Side-chain changes in an antibody Fv designed against Nocardia FosB

The target is the metallothiol transferase FosB from Nocardia, or possibly one domain of it: MYIRMRIAYFSEVAVTIVLNHTIVPAADRHAAATFFADLLGLAVGGQIGPFAPVRVNDDLTLDFDDRVTVVPGHYGFLVDADTFDALLRRLARQPEVDFGSGVEHGWDRAINQLAGGRGVYVRAPDGHSYEFFTAAP

The starting Fv, numbered sequentially along each chain, is: VH: EVQLVQSGGGLVKPGGSLRLSCAASGITLSDNWMSWVRQAPGKGLEWVSVIFRSGYGDYADSVKGRFTISRDNSKNTLYLQMNSLRAEDTAVYYCARENIISRSSEFFDYWGQGTLVTVSS VL: DIQMTQSPSSLSASVGDRVTITCRASQSSGGPPNWYQQKPGKAPKLLIYATDKLESGVPSRFSGSGSETEFTLTISSLHPDDFATYYCQQDHLSSPLTFGQGTKVEIK

None of these binders has been made or assayed, and all structures and binding effects are computed predictions.

The interaction made by the heavy Asn99Tyr variant is predicted to keep roughly the strength of the parent sequence, meaning the best design so far, which stays in place. Neither side chain at this CDR-H3 position makes steady contact with the target. Nearby, heavy Ile100 and Ile101 gain contacts with target Arg90 while heavy Ser102 and Ser104 lose backbone hydrogen bonds, so the loop appears to trade interactions without net benefit.

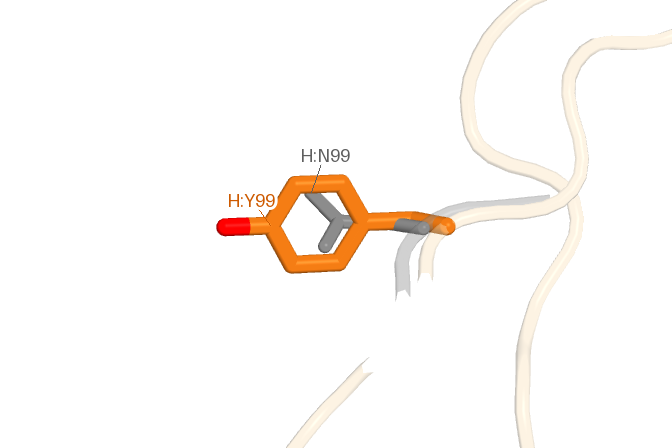
Heavy Asn99Tyr is shown with no target residue close enough to draw, in close-up colours of gray for the old side chain, orange for the new and blue for the target. Only one of the repeated predictions is pictured each time, with dashes for its possible hydrogen bonds; some don't hold up in repeat predictions, and the text doesn't count them.

Following light Gly31Asn and light Leu93Pro, the binder is predicted to bind far more weakly, and both changes are dropped. In the parent, light Gly31 in CDR-L1 grazes target Arg89, and light Leu93 in CDR-L3 lies against target Leu88 and Arg89. The variant cannot be placed reliably on the target. Proline may remove that packing and distort the loop, but its effect cannot be separated from that of the asparagine.

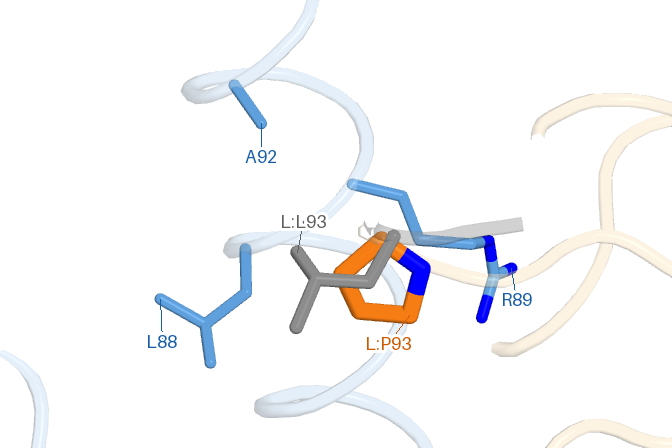
Light Leu93Pro is shown with target Leu88, Arg89 and Ala92.

If heavy Ser54Thr with heavy Arg103Ile is tested, it should come out behind the parent sequence. In CDR-H2, heavy position 54 exchanges a hydrogen bond to target Glu96 for contact with target Thr34. In CDR-H3, heavy Arg103 forms a salt bridge with target Asp80 and rests against Thr83, whereas the uncharged isoleucine only brushes target Asp82, Thr83 and Ala86. Either lost polar interaction could be responsible, and neither change is kept.

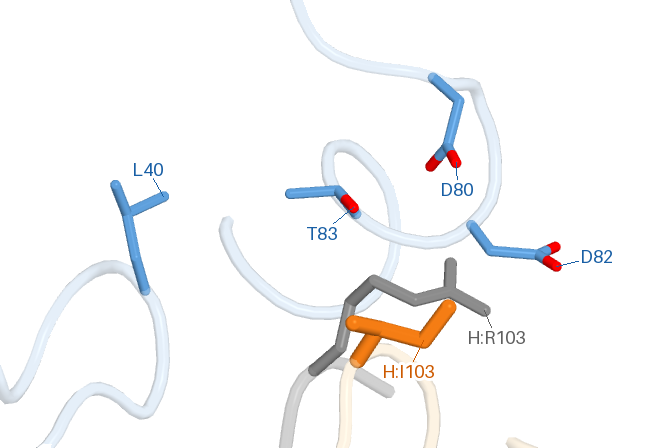
Heavy Arg103Ile is shown with target Leu40, Asp80, Asp82 and Thr83.

The interaction made by the heavy Ser54Ala variant is predicted to lose strength against the parent sequence. Alanine lacks the hydroxyl that bonds to target Glu96 and finds no lasting contact of its own. Heavy Tyr56 also leaves target Pro95, although heavy Trp33 gains a hydrogen bond to target Asp38. The hydroxyl seems useful in this setting, and serine stays.

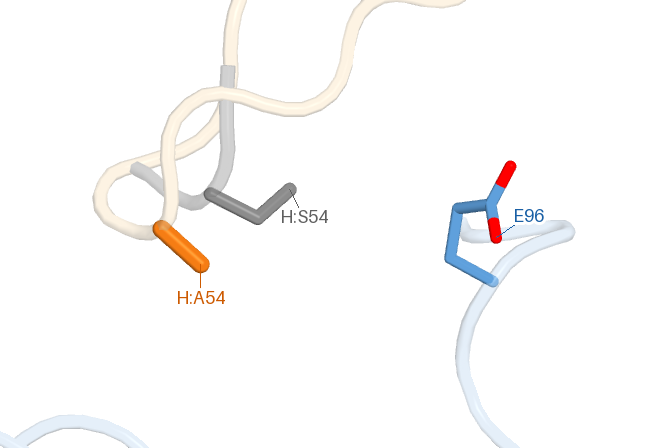
Heavy Ser54Ala is shown with target Glu96.

Following light Leu93Asn alone, the modelled binding is weaker. Asparagine still reaches target Arg89 but loses the contact that leucine makes with target Leu88. A polar amide is probably a poor partner for this nonpolar patch of helix, and leucine is retained.

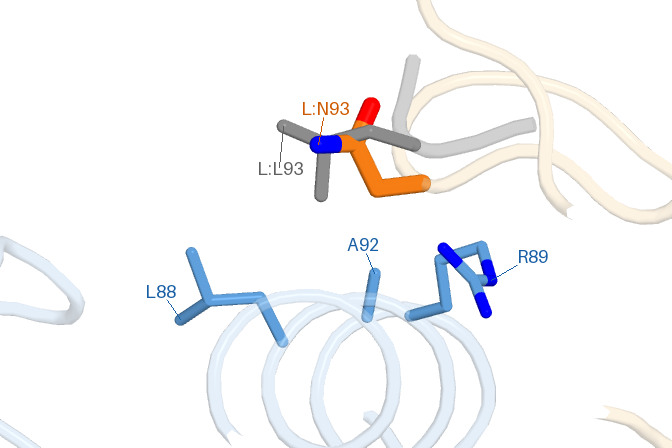
Light Leu93Asn is shown with target Leu88, Arg89 and Ala92.

If heavy Trp33Asn with heavy Ser104Asp is tested, it should fall far behind the parent sequence. Heavy Trp33 in CDR-H1 normally lies against target Arg90 and Gln94, and heavy Ser104 in CDR-H3 makes a backbone hydrogen bond to target Arg89. No dependable binding arrangement emerges for the variant. Losing the broad indole ring is a plausible cause, though the added charge may also matter, and both changes are discarded.

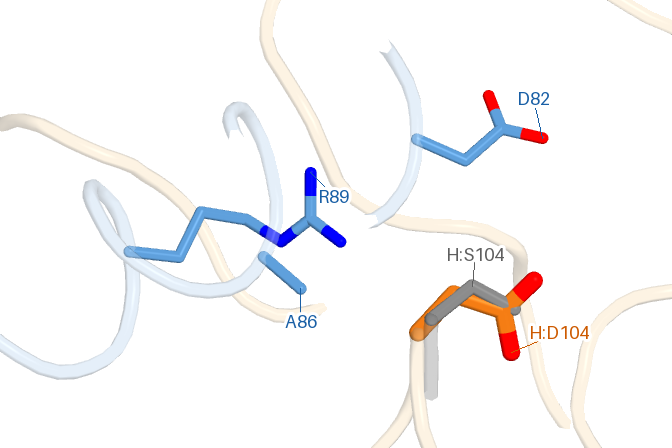
Heavy Ser104Asp is shown with target Asp82, Ala86 and Arg89.

The interaction made by the heavy Val50Gln variant is computed to be weaker than that of the parent sequence. Valine at this CDR-H2 position hardly reaches target Arg93, while glutamine forms a hydrogen bond to it. The contacts therefore do not explain the loss, although fitting a longer polar side chain here may cost more than the bond returns. Valine stays.

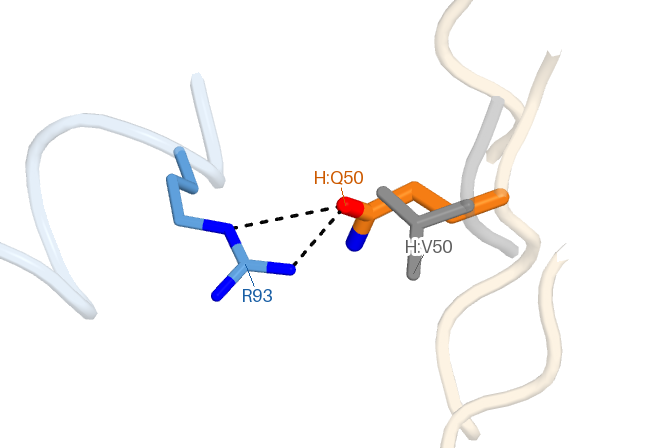
Heavy Val50Gln is shown with target Arg93.

Following light Gly31Ser, the binder is predicted to bind more strongly, and this variant becomes the parent sequence. Serine, like glycine, only skims target Arg89. The gains lie in CDR-L3, where light Asp91 adds packing and a salt bridge with target Arg89 and light Leu97 meets target Arg93, while on the heavy chain Tyr56 loses target Pro95. Replacing a flexible glycine may help settle the light-chain loops against the arginine-rich helix.

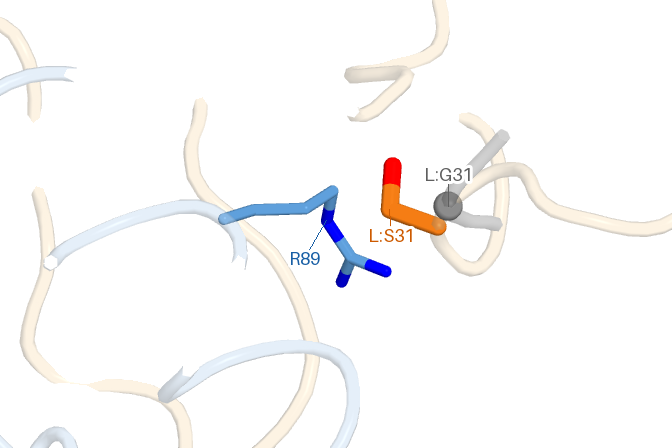
Light Gly31Ser is shown with target Arg89.

If heavy Ser102Pro is tested, it should come out ahead of the parent sequence, so it is carried forward. Serine at this CDR-H3 position makes backbone hydrogen bonds with target Gly41 and Arg90, whereas proline simply sits against Gly41. Heavy Ile100 also reaches that glycine, and heavy Trp33 gains packing and a hydrogen bond with target Asp38. Heavy Ser54, Arg103 and Ser104 lose hydrogen bonds to target Glu96, Thr83 and Arg89, respectively. A stiffer, better-fitting loop may outweigh these losses.

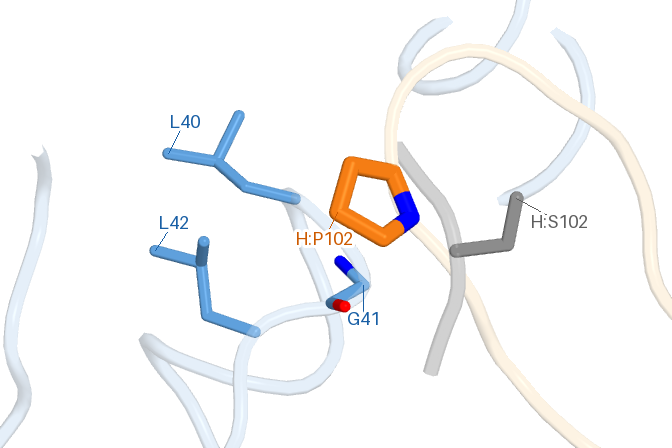
Heavy Ser102Pro is shown with target Leu40, Gly41 and Leu42.

The interaction made by the variant with heavy Arg53Ser and heavy Asp58Ser is predicted to gain strength over the parent sequence, and both CDR-H2 changes are adopted. Heavy position 53 gives up packing against target Thr34 and Asp38, and a salt bridge with the latter, for a hydrogen bond to Asp38. Heavy position 58 trades contact with target Pro95 for a hydrogen bond to the backbone of target Arg93. Heavy Asp31 now engages target His30, and heavy Ile100 meets target Arg90. Smaller side chains may permit a closer approach, but neither change can be credited alone.

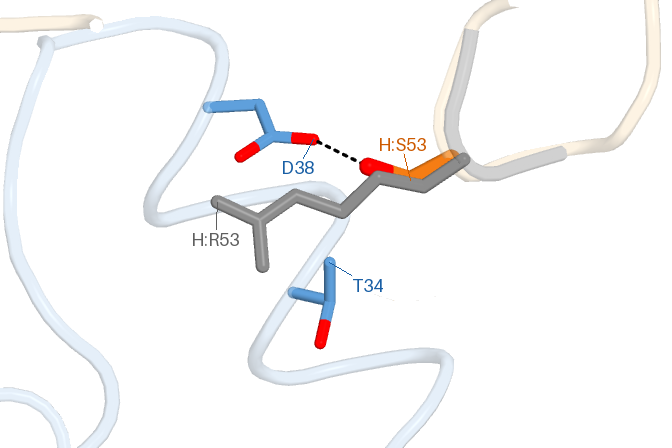
Heavy Arg53Ser is shown with target Thr34 and Asp38.

Following heavy Arg103His and light Pro32Thr, the binder is expected to bind more weakly, and the parent sequence stands. Heavy Arg103 by now forms salt bridges with target Asp80 and Asp82. Histidine keeps contact with Asp82 and hydrogen-bonds to target Thr83, but makes no salt bridge. In CDR-L1, threonine loses the proline's faint contact with target Arg89. The lost charge pairing is the likelier cause, although this variant does not isolate it.

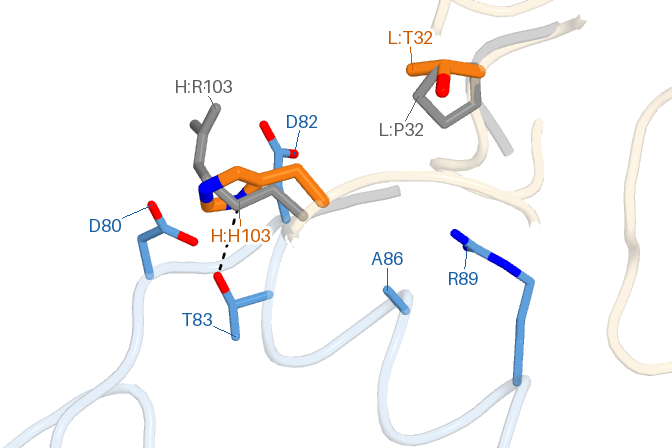
Heavy Arg103His and light Pro32Thr are shown with target Asp80, Asp82, Thr83, Ala86 and Arg89.

If heavy Phe52Trp with heavy Ser53Asp is tested, it should come out far behind the parent sequence. In the parent's CDR-H2, heavy Phe52 rests against target Arg93 and Gln94, and heavy Ser53 bonds to target Asp38. The variant has no trustworthy placement on the target. The larger ring could crowd its site and the new carboxylate could repel target Asp38, and neither change is kept.

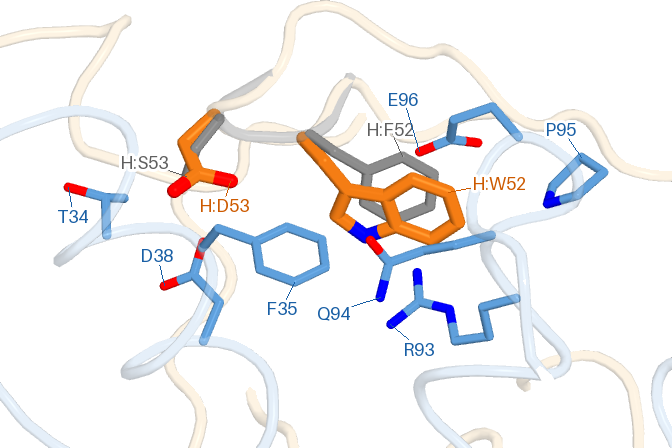
Heavy Phe52Trp and Ser53Asp are laid onto the earlier design's pose, with target Thr34, Phe35, Asp38, Arg93, Gln94, Pro95 and Glu96.

The interaction made by the heavy Ser104Thr variant is predicted to be about as strong as that of the parent sequence, which is retained. Both residues bond to target Arg90 through the backbone, which may be why the extra methyl group matters little. Heavy Asp31 and Ile100 lose some packing, without a clear effect on the outcome.

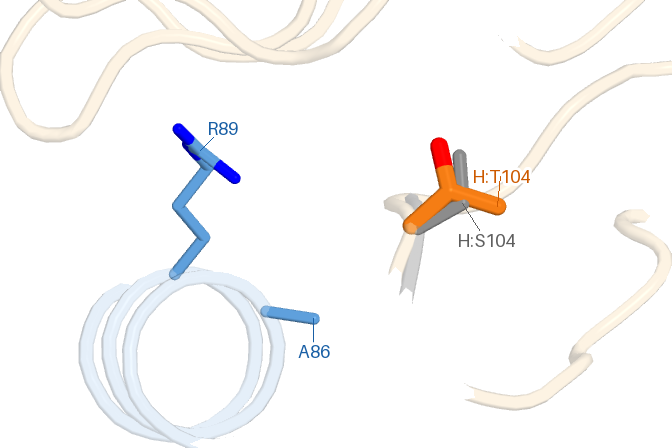
Heavy Ser104Thr is shown with target Ala86 and Arg89.

Following heavy Glu98Gln, the predicted binding is far weaker, and the change is rejected. Glutamate at this CDR-H3 position forms a salt bridge with target Arg93, and with glutamine no well-defined complex is obtained. Because the side chains are nearly the same size and shape, the negative charge is very probably what anchors the binder here.

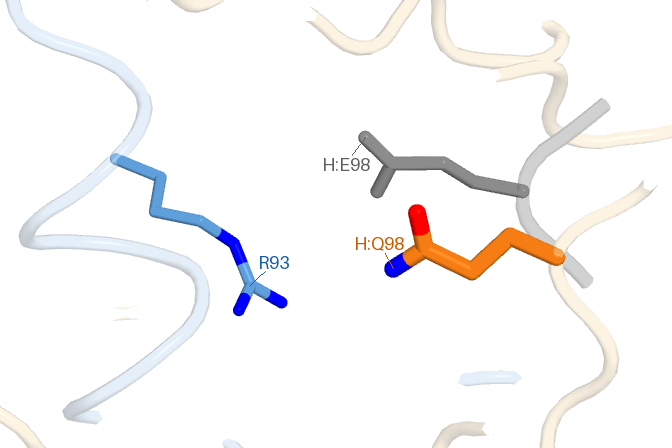
Heavy Glu98Gln is shown with target Arg93.

If heavy Arg103Asn with light Ser31Thr is tested, it should trail the parent sequence. The asparagine lies against target Asp82 and Thr83 but cannot replace the salt bridges to Asp80 and Asp82. The threonine keeps the contact that light Ser31 now makes with target Arg89, while light Asp91 loses its packing there and heavy Ser104 loses its bond to target Arg90. Charge removal is again a suspect, though either change may contribute, and both are dropped.

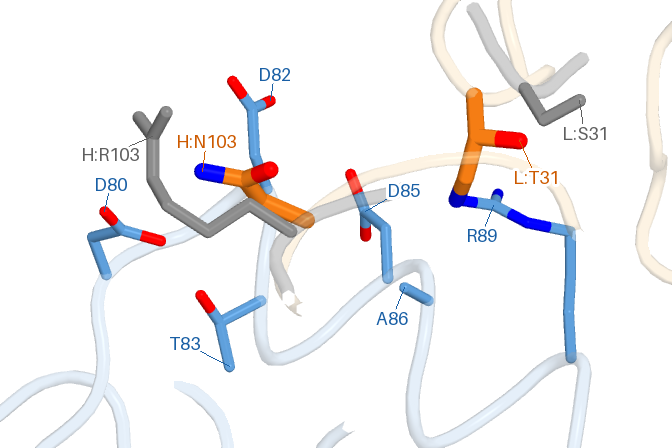
Heavy Arg103Asn and light Ser31Thr are shown with target Asp80, Asp82, Thr83, Asp85, Ala86 and Arg89.

The interaction made by the heavy Glu106Gln variant is computed to lose strength against the parent sequence. This CDR-H3 glutamate forms salt bridges with target Arg90 and Arg93, whereas glutamine has only marginal contact with either. Heavy Trp33 and light Pro96 also lose packing, and a regained salt bridge between light Asp91 and target Arg89 does not compensate. The charge appears to matter, though less than at heavy position 98, and glutamate stays.

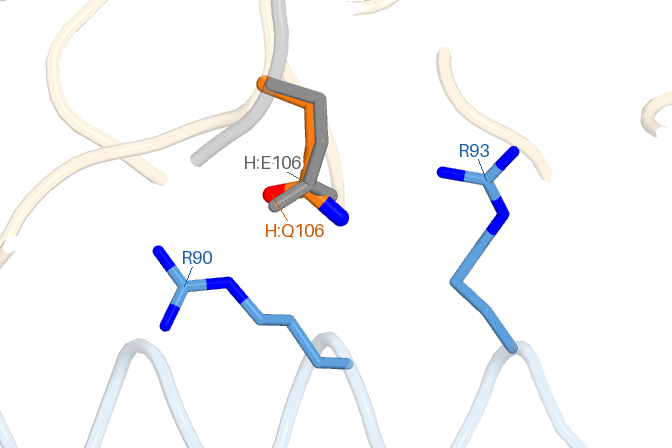
Heavy Glu106Gln is shown with target Arg90 and Arg93.

Following heavy Arg103His alone, the binder is predicted to bind more weakly, so arginine is kept. Histidine, shorter and mostly neutral, loses the salt bridges and only grazes target Asp80, Asp82, Thr83 and Ala86. This change is thus sufficient for a loss, and every variant that removes this arginine is consistent with the acidic pair preferring a long, positive side chain.

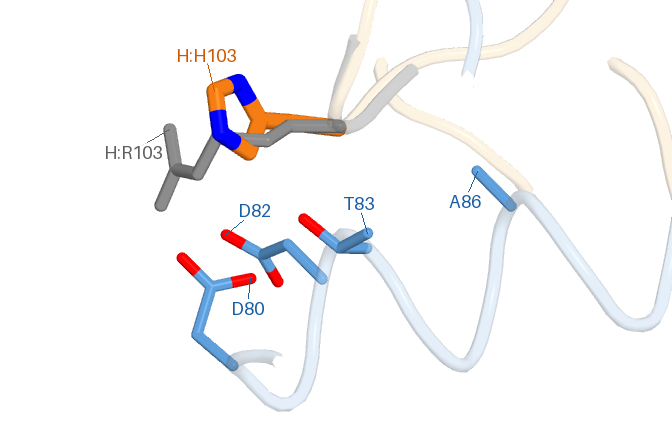
Heavy Arg103His is shown with target Asp80, Asp82, Thr83 and Ala86.

The best design overall combines light Gly31Ser with heavy Ser102Pro, Arg53Ser and Asp58Ser. It is predicted to bind far more strongly than the starting Fv, through a confidently modelled interface.

Its sequence is: VH: EVQLVQSGGGLVKPGGSLRLSCAASGITLSDNWMSWVRQAPGKGLEWVSVIFSSGYGSYADSVKGRFTISRDNSKNTLYLQMNSLRAEDTAVYYCARENIIPRSSEFFDYWGQGTLVTVSS VL: DIQMTQSPSSLSASVGDRVTITCRASQSSGSPPNWYQQKPGKAPKLLIYATDKLESGVPSRFSGSGSETEFTLTISSLHPDDFATYYCQQDHLSSPLTFGQGTKVEIK

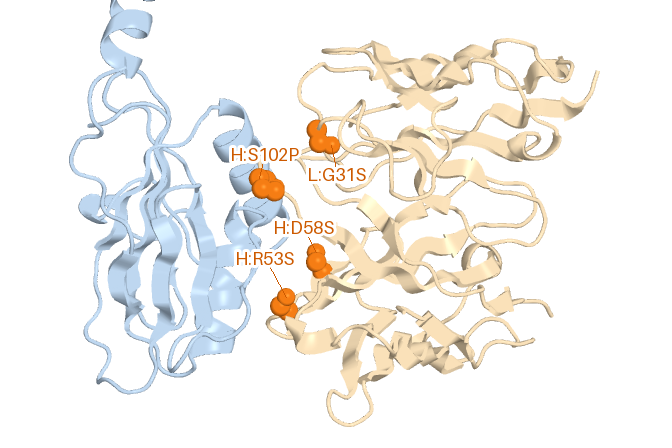
The whole final complex is shown with the target in pale blue, the binder in pale orange and the side chains that differ from the start as orange spheres.

The predictions favor a binder that matches charge along the target helix bearing Arg89, Arg90 and Arg93. Glutamate is preferred at heavy position 98, facing target Arg93, and at heavy position 106, facing Arg90 and Arg93, while arginine at heavy position 103 complements target Asp80 and Asp82. Around these pairs, light Leu93 supplies a nonpolar partner for target Leu88. The aromatic heavy Trp33 and Phe52 cover target Arg90, Arg93 and Gln94, although neither is varied on its own.

The predictions also favor proline at heavy position 102 against target Gly41, serine at light position 31 beside target Arg89, and serines at heavy positions 53 and 58, taken together, bonding to target Asp38 and the Arg93 backbone. Heavy positions 99 and 104 tolerate tyrosine and threonine, respectively. They argue against neutralizing heavy position 98, 103 or 106, and against asparagine at light position 93, alanine at heavy position 54 and glutamine at heavy position 50. An acid at heavy position 53, facing target Asp38, is also suspect, though it is seen only alongside another change.